Tuning an antibody against a glyoxalase-like protein

The target, a glyoxalase-like domain-containing protein from Actinomycetes: MRMLIQEIMIDSESPADLARFWASLMGCRWGSVNADLAVVAAAPIRIAFQRVPEPKQVKNRLHLDVQVADAGEACASAIDLGARRAGREELNETGDGYVVMIDPEGNEFCFVVDNDGGWERLAAESLSQN

The starting antibody, heavy and light variable domains: VH: QVQLQQPGAELVKPGASVKLSCKASGYTFTDHWMHWVKQRPGHGLEWIGEIFPRFGVINYNEKIQKKATLTADKSSSTAFMQLSSLTSEDSAVYYCARFRFVKGLDVWGAGTTVTVSS VL: DILLTQSPAILSVSPGERVSFSCRASQSIDKFLHWYQQRTNGSPRLLIKYASQSVSGIPSRFSGSGSGTDFTLSINSVESEDIANYYCQQNWNLPYTFGSGTKLEIK

The predicted pose of the binder on its target:
Amino acid sequence: MRMLIQEIMIDSESPADLARFWASLMGCRWGSVNADLAVVAAAPIRIAFQRVPEPKQVKNRLHLDVQVADAGEACASAIDLGARRAGREELNETGDGYVVMIDPEGNEFCFVVDNDGGWERLAAESLSQN
Amino acid sequence: QVQLQQPGAELVKPGASVKLSCKASGYTFTDHWMHWVKQRPGHGLEWIGEIFPRFGVINYNEKIQKKATLTADKSSSTAFMQLSSLTSEDSAVYYCARFRFVKGLDVWGAGTTVTVSS
Amino acid sequence: DILLTQSPAILSVSPGERVSFSCRASQSIDKFLHWYQQRTNGSPRLLIKYASQSVSGIPSRFSGSGSGTDFTLSINSVESEDIANYYCQQNWNLPYTFGSGTKLEIK
């Protein structure tokens, strides 16, 4: 039996608003299915948001890494949409690395810059060992 | 035309509270940070805090005594700042301003002068 | 907190002279430094954004430079309407902070 990840579902107090944030940030389409469910046509996999009554209270264990060409520009776009920097970051002299962000509902995510391809090479090497 | 409208003056007694308004027009109020800035007579500018109306996200300047509570009414496109337990040190002009991260505070209100007097 | 130190506190110049305002940050803030003008009885207005970028509606005689910790606002030919207080502001890290200001006087 083949198993495929159909989408990443994120709990949200405001599905349409949070979907709009992510779609605006990533430059992709979004839509509401109903008041309690919204979808974002993110690549390589769809992201969906479902309404829950409870606010986020603890650090999320599932963490999106959003690849971007420039961390500064990405952070500026995200902040203008209602995000904030979490304060943790590691960027080298060429601008490669990561910046931890907090979305408007408190979900941690990263912008990652891999222009030199270092992470992709490391990941590929690690996958080939098994 | 992007505008932020603030009442010109508020006279209040020590120990009281006041709620300052900032009515936005000419842009999508819910989709921009609104900042509040204090200026005491003869002093510079002091950042109080910010609110993002769509989500109700608020950040305060934690290095000053907590006096302010920020709120927003999306239906009237109005941001509010309530100042509590007023003293003479709270006598100042209070500005609202629209924020864009790489552009700073690009639109300012005219400010509300708060005078705390017995 | 990121401290912004503006110097000098007062600049006194003749019309037509070039003037420069200094702002120094207590730590690197990249280019997240903005300049504001405040005339007597007026609200602040944005002059220069992101250290050096021009703002629509601001006379071309205003320019900005710098990155990291040292920033400069310049007026290449001062006019009488430029009498005001000038403030720098950083938005690199919360809490956002302003410099203490420099007053421009015309002789």

The site spans a helical stretch from G72 to L81, the following segment with R84, R85, E89 and L91, the turn around P104, and a patch containing S14, D17 and R20. Antibody residues are always marked heavy or light, and unmarked residues belong to the target. Numbering runs sequentially along each chain rather than following an antibody scheme.

At the start, heavy CDR-H2 lies over D17, L81, G82 and P104, while CDR-H3 meets the helix at A76, I79 and D80. Heavy D31 pairs with R20, heavy W33 and heavy E50 meet R84, and light CDR-L3 hydrogen bonds to R85. All structures and binding effects here are computed predictions, not measurements. Each variant is compared with the parent, the best design so far.

1. The first variant is heavy E50Q + heavy F55I + heavy N59E + light Y96W. In the parent, heavy E50 forms a salt bridge with R84, heavy F55 rests against D17 and P104, and heavy N59 and light Y96 graze R84. The variant ranks far lower, with no reliable pose, and is dropped. Losing a charge pair and an aromatic ring could each be costly, but their effects cannot be separated here.

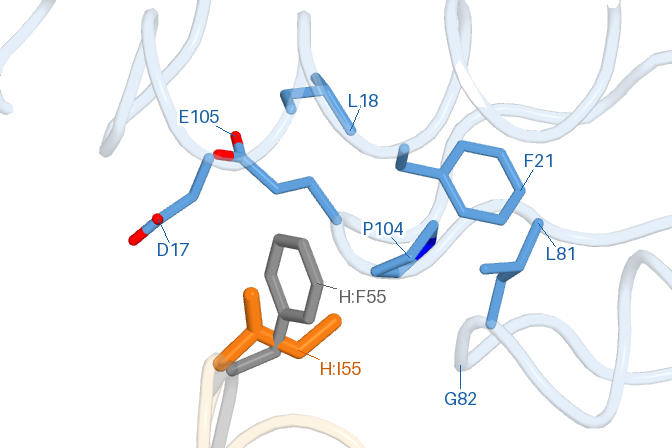
Heavy F55I laid onto the parent's pose near D17, L81 and P104, with the old side chain gray, the new one orange and target residues blue. Dashes in these pictures mark polar contacts in a single prediction; the text goes by what most predictions agree on, which may be fewer bonds.

2. Heavy N59Q lengthens a CDR-H2 amide that only brushes R84. The modelled interface deteriorates, so the parent stays. The glutamine does settle against R84, but extra contact brings no benefit. It may crowd an arginine already held by heavy W33 and heavy E50, though the contacts do not establish that.

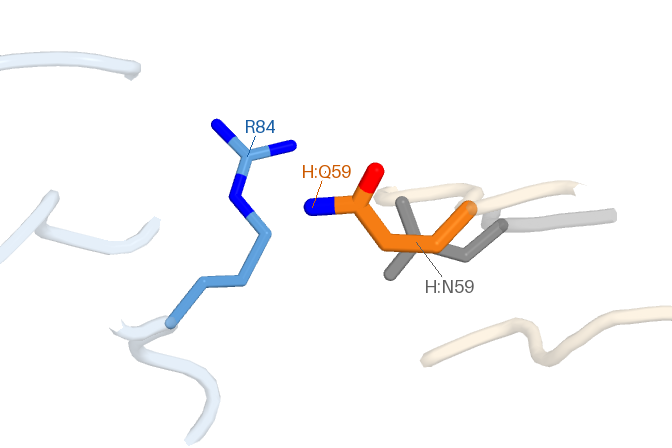
Heavy N59Q beside R84.

3. Heavy V102Y puts a large aromatic in CDR-H3, where the valine just reaches A76. The ranking is essentially unchanged, and the substitution is not kept. The tyrosine lies against A76 without forming a hydrogen bond, which suggests that there is room for a ring but little reward for it in this pose.

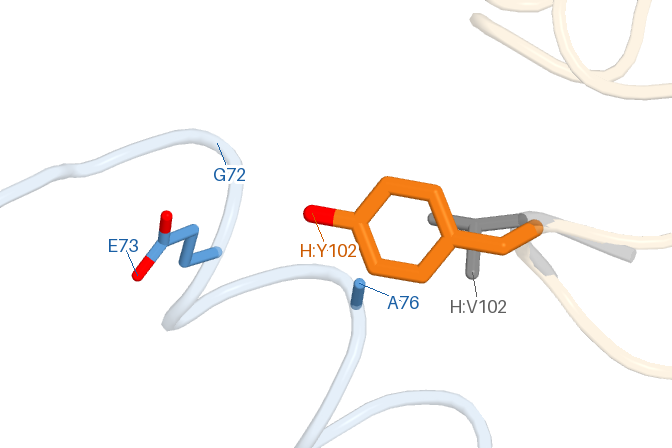
Heavy V102Y with G72, E73 and A76.

4. Heavy F55K swaps the ring that covers D17 and P104 for a flexible, positively charged chain. This is predicted to weaken binding greatly, and the parent is retained. No trustworthy pose emerges. Although D17 and E105 offer negative charge nearby, the spot probably needs a broad nonpolar face against the proline. That would also fit the earlier variant containing heavy F55I.

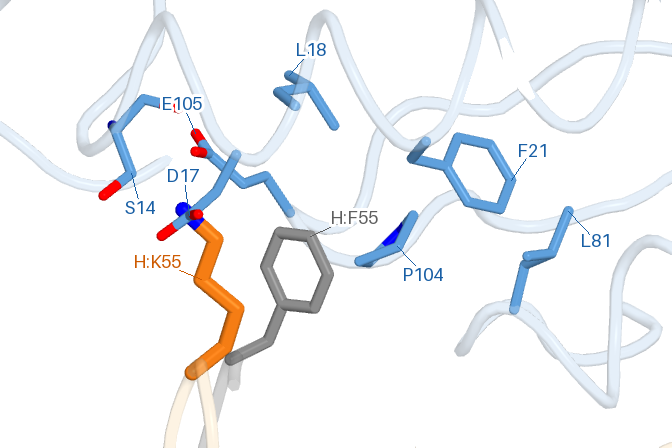
Heavy F55K laid onto the parent's pose among D17, L18, P104 and E105.

5. Next comes heavy F52Y + heavy F101I + heavy V102Y + heavy D106N. Heavy F52 sits on L81 and G82, and heavy F101 covers A76 and I79 while its backbone bonds to D80. Heavy V102 skims A76, and heavy D106 has no lasting contact. The modelled interface improves, making this the new parent.

The pose shifts. Heavy Y52 now lies on P104, and heavy Y102 runs along A76, S77 and D80 with a hydrogen bond to E73. The backbones of heavy I101, heavy Y102 and heavy K103 all bond to D80, while heavy N106 stays clear of the target. Heavy W33 moves its hydrogen bond from the I79 backbone to that of G82, and heavy F55 reaches E105. Since heavy V102Y alone was neutral, the gain seems to need the other changes, perhaps because they let CDR-H3 sit differently on the helix.

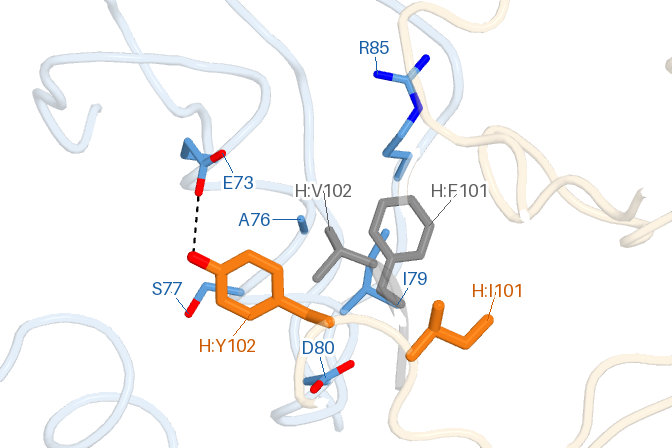
Heavy V102Y and heavy F101I with E73, A76, S77, I79 and D80.

6. Heavy K103Y replaces a lysine that engages D80 through its backbone. The variant ranks lower and is set aside. The backbone bond survives, and the ring adds contact with D80. A plausible explanation is that a positive charge suits this acidic neighborhood better than a ring, even without a direct salt bridge.

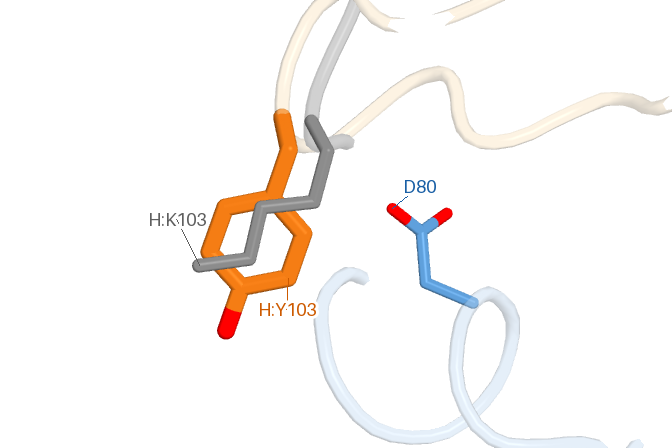
Heavy K103Y beside D80.

7. Light Y50D changes the CDR-L2 tyrosine that leans on A76. Predicted binding weakens sharply, and the parent stands. The aspartate makes no steady contact, so A76 loses some cover, and a negative charge near a helix bearing E73 and D80 probably adds to the cost. Elsewhere, heavy W33 returns to the I79 backbone, heavy Y52 moves from P104 to L81, and heavy F55 loses E105.

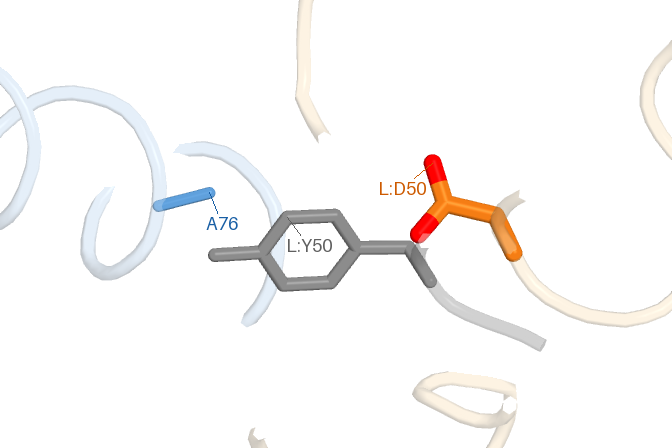
Light Y50D beside A76.

8. Light Y96G removes a CDR-L3 side chain that, in the current pose, hydrogen bonds to R84. The variant ranks about level with the parent and is not adopted. Glycine loses that bond, which appears dispensable, perhaps because heavy W33 and heavy E50 still hold R84. Heavy W33 and heavy Y52 rearrange as in the previous variant, so that movement alone is unlikely to explain the drop there.

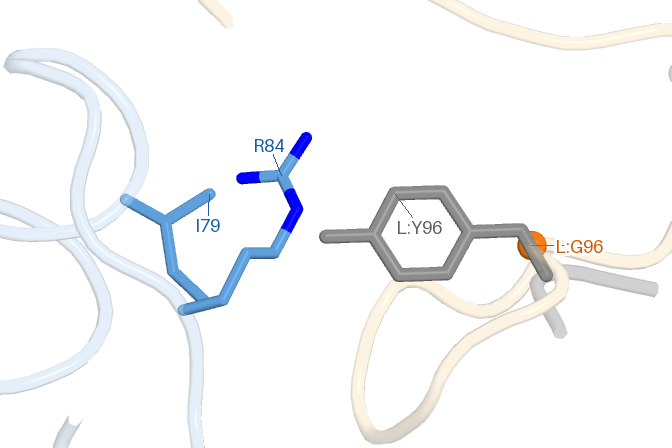
Light Y96G with I79 and R84.

9. Heavy I101Y restores an aromatic at a position whose backbone bonds to D80. There is no appreciable change in the ranking, and isoleucine stays. The tyrosine makes only glancing contact with D80 and loses the backbone bond, while heavy W33 and heavy Y52 shift as before. The position seems fairly tolerant of side chain size.

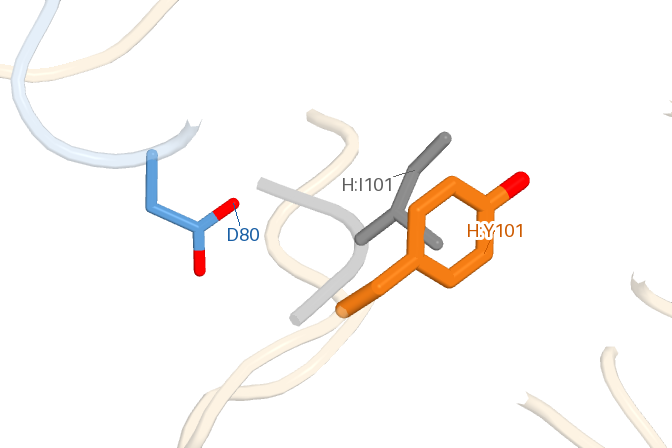
Heavy I101Y beside D80.

10. This variant combines heavy F55I + light D30E + light Y50L + light Y96M. Heavy F55 contacts D17, P104 and E105, light D30 grazes G72, light Y50 rests on A76, and light Y96 bonds to R84. It ranks far below the parent, yields no dependable pose and is discarded. Earlier single substitutions make heavy F55 and light Y50 the likeliest sources of the loss. Nonpolar character alone may not replace their rings, although neither change is isolated here.

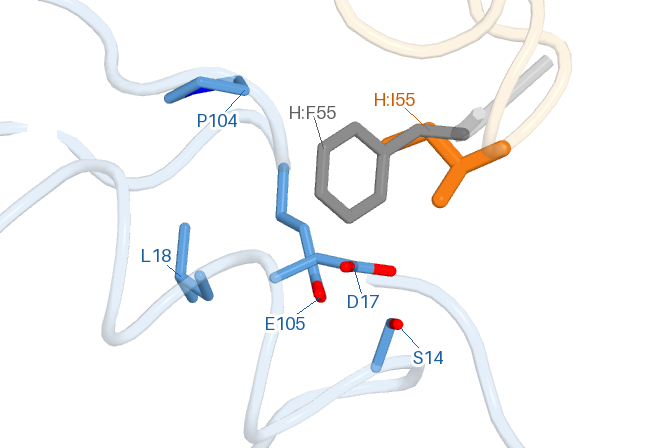
Heavy F55I laid onto the parent's pose near S14, D17, P104 and E105.

11. Light W92Q alters a tryptophan that lies across R85 and E89 and bonds to R85 through its backbone. The modelled interface deteriorates, so the tryptophan is kept. Glutamine still touches R85 but loses both the hydrogen bond and E89, and heavy W33 and heavy Y52 shift again. The broad indole probably supports these long charged side chains and holds the loop in bonding position.

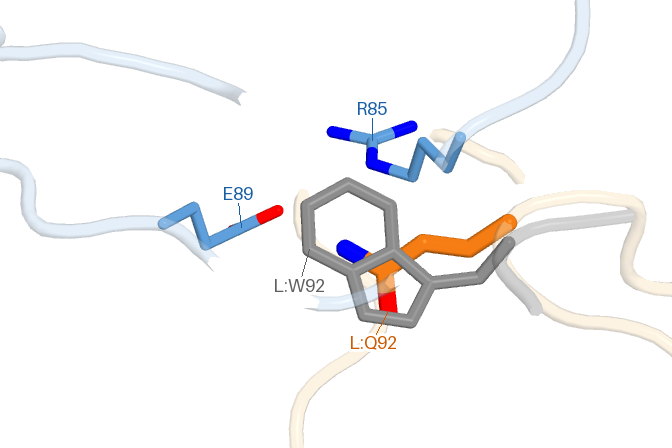
Light W92Q with R85 and E89.

12. The substitutions here are heavy Y52F + heavy R54N + light K31H + light F32H. Heavy Y52 sits on P104, and heavy R54 pairs with D17 while lying near the like charge of R20. Light K31 has no steady partner, and light F32 covers G72, C75, A76 and I79. The variant ranks much lower and is not carried forward.

Heavy F52 rests on G82, heavy N54 trades the salt bridge for a hydrogen bond to D17, and light H31 remains out of contact. Light H32 only brushes G72 and I79. Uncovering that nonpolar helix face is a likely cost, but the lost charge pair may matter too.

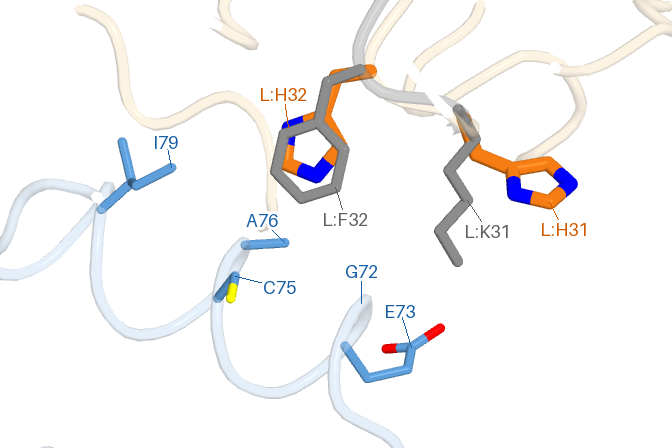
Light F32H and light K31H with G72, C75, A76 and I79.

13. Light D30Y replaces a CDR-L1 aspartate that scarcely reaches G72. It is predicted to strengthen binding and becomes the parent. The tyrosine extends to E89 and L91, lying against both and hydrogen bonding to E89. It probably helps by covering the leucine and removing a negative charge near the glutamate. Other contacts also appear, including light L94 against R84 and heavy F55 against L18.

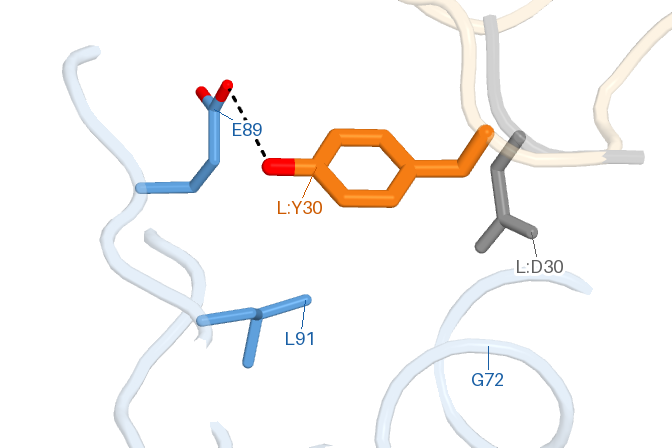
Light D30Y with G72, E89 and L91.

14. Now the variant is heavy R54I + heavy I101L + light F32M + light N93D. Heavy R54 pairs with D17, the heavy I101 backbone bonds to D80, light F32 covers the helix from G72 to I79, and light N93 bonds to R85. The ranking falls, leaving the parent in place.

Light D93 gains a salt bridge with R85, and heavy L101 keeps the backbone bond. However, heavy I54 touches D17 without a charge pair, light M32 only skims the helix, and light Y30 loses its bond to E89. As in variant 12, heavy R54 and light F32 change together, so either could be responsible.

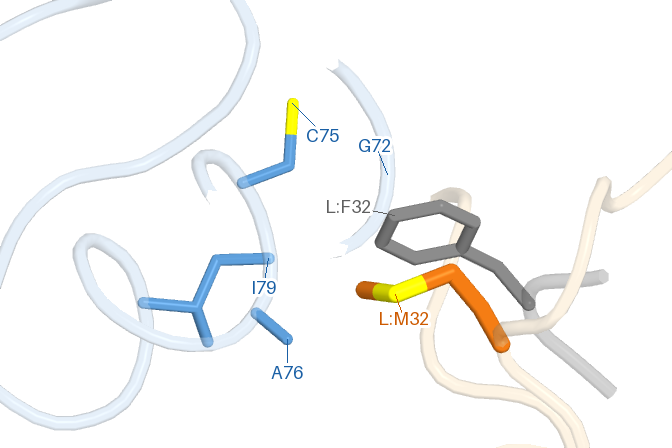
Light F32M with G72, C75, A76 and I79.

15. Heavy V57R puts a long, positive side chain where a CDR-H2 valine now makes only slight contact with P104. The variant ranks higher and takes over as parent. The arginine hydrogen bonds to the backbone of D103 and P104 and lies along E105 and G106. Its reach and hydrogen bond donors appear well matched to the carbonyls of this acidic turn. Heavy R100 also gains a salt bridge with D80, while heavy F55 leaves D17 and L18 for S14 and heavy D31 comes near the like charge of D17.

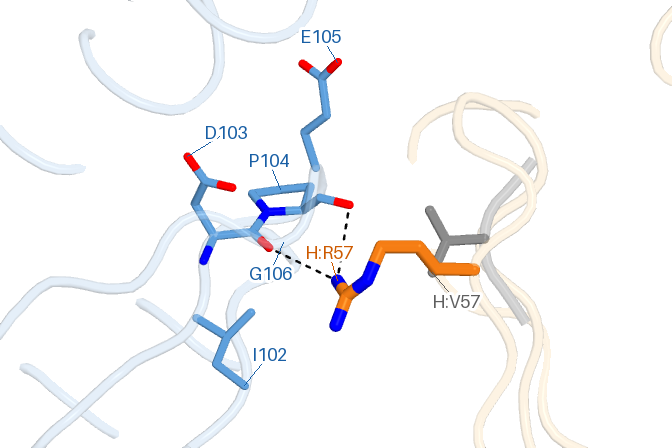
Heavy V57R with D103, P104, E105 and G106.

16. Heavy E50Y + heavy N59Y + heavy Y102R + light N93D touches several parts of the site. Heavy E50 pairs with R84, which heavy N59 grazes. Heavy Y102 lines the helix from E73 to D80, and light N93 bonds to R85. Binding is predicted to weaken severely, no credible pose is found, and the parent remains. Replacing the partner of R84 with a bulky ring and removing the tyrosine from the helix are both plausible causes, but neither is tested alone.

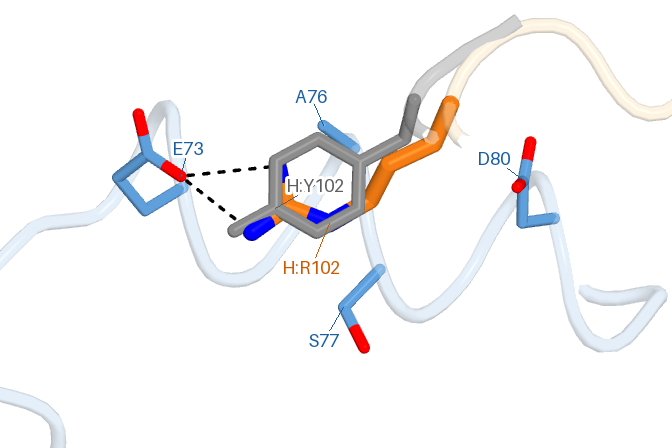
Heavy Y102R with E73, A76, S77 and D80.

The best design is variant 15, which ranks far above the start and has a confidently predicted interface. It carries heavy F52Y + heavy V57R + heavy F101I + heavy V102Y + heavy D106N + light D30Y.

Its sequence: VH: QVQLQQPGAELVKPGASVKLSCKASGYTFTDHWMHWVKQRPGHGLEWIGEIYPRFGRINYNEKIQKKATLTADKSSSTAFMQLSSLTSEDSAVYYCARFRIYKGLNVWGAGTTVTVSS VL: DILLTQSPAILSVSPGERVSFSCRASQSIYKFLHWYQQRTNGSPRLLIKYASQSVSGIPSRFSGSGSGTDFTLSINSVESEDIANYYCQQNWNLPYTFGSGTKLEIK

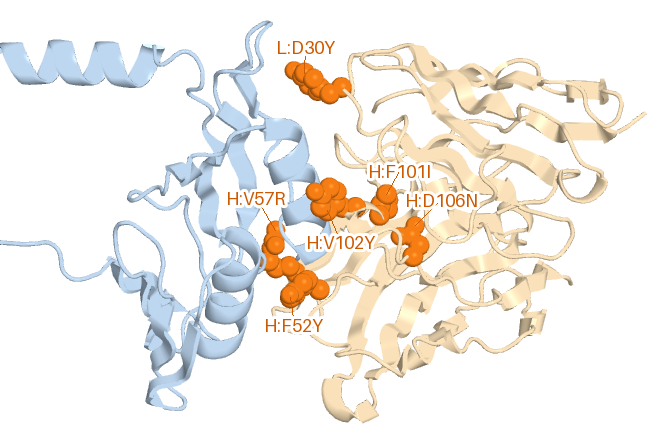
The final complex, with the target pale blue, the antibody pale orange and side chains that differ from the start as orange spheres.

For this target, the predictions favor aromatic cover at heavy F55 over P104, light Y50 over A76 and light W92 over R85 and E89. They also favor a tyrosine at light 30 reaching L91, whose bond to E89 does not persist in the final model, and an arginine at heavy 57 bonding to the backbone of the P104 turn. Around D80, they favor CDR-H3 backbone hydrogen bonds and lysine over tyrosine at heavy 103, with heavy Y102 along the helix in the company of the substitutions that arrived with it.

Light F32 on the nonpolar helix face, heavy E50 opposite R84 and heavy R54 opposite D17 also look worth keeping, though the evidence comes only from combined substitutions. Light 96 and heavy 101 appear more forgiving. The predictions argue against lengthening heavy N59, and most strongly against trading the rings of heavy F55 or light Y50 for charged side chains.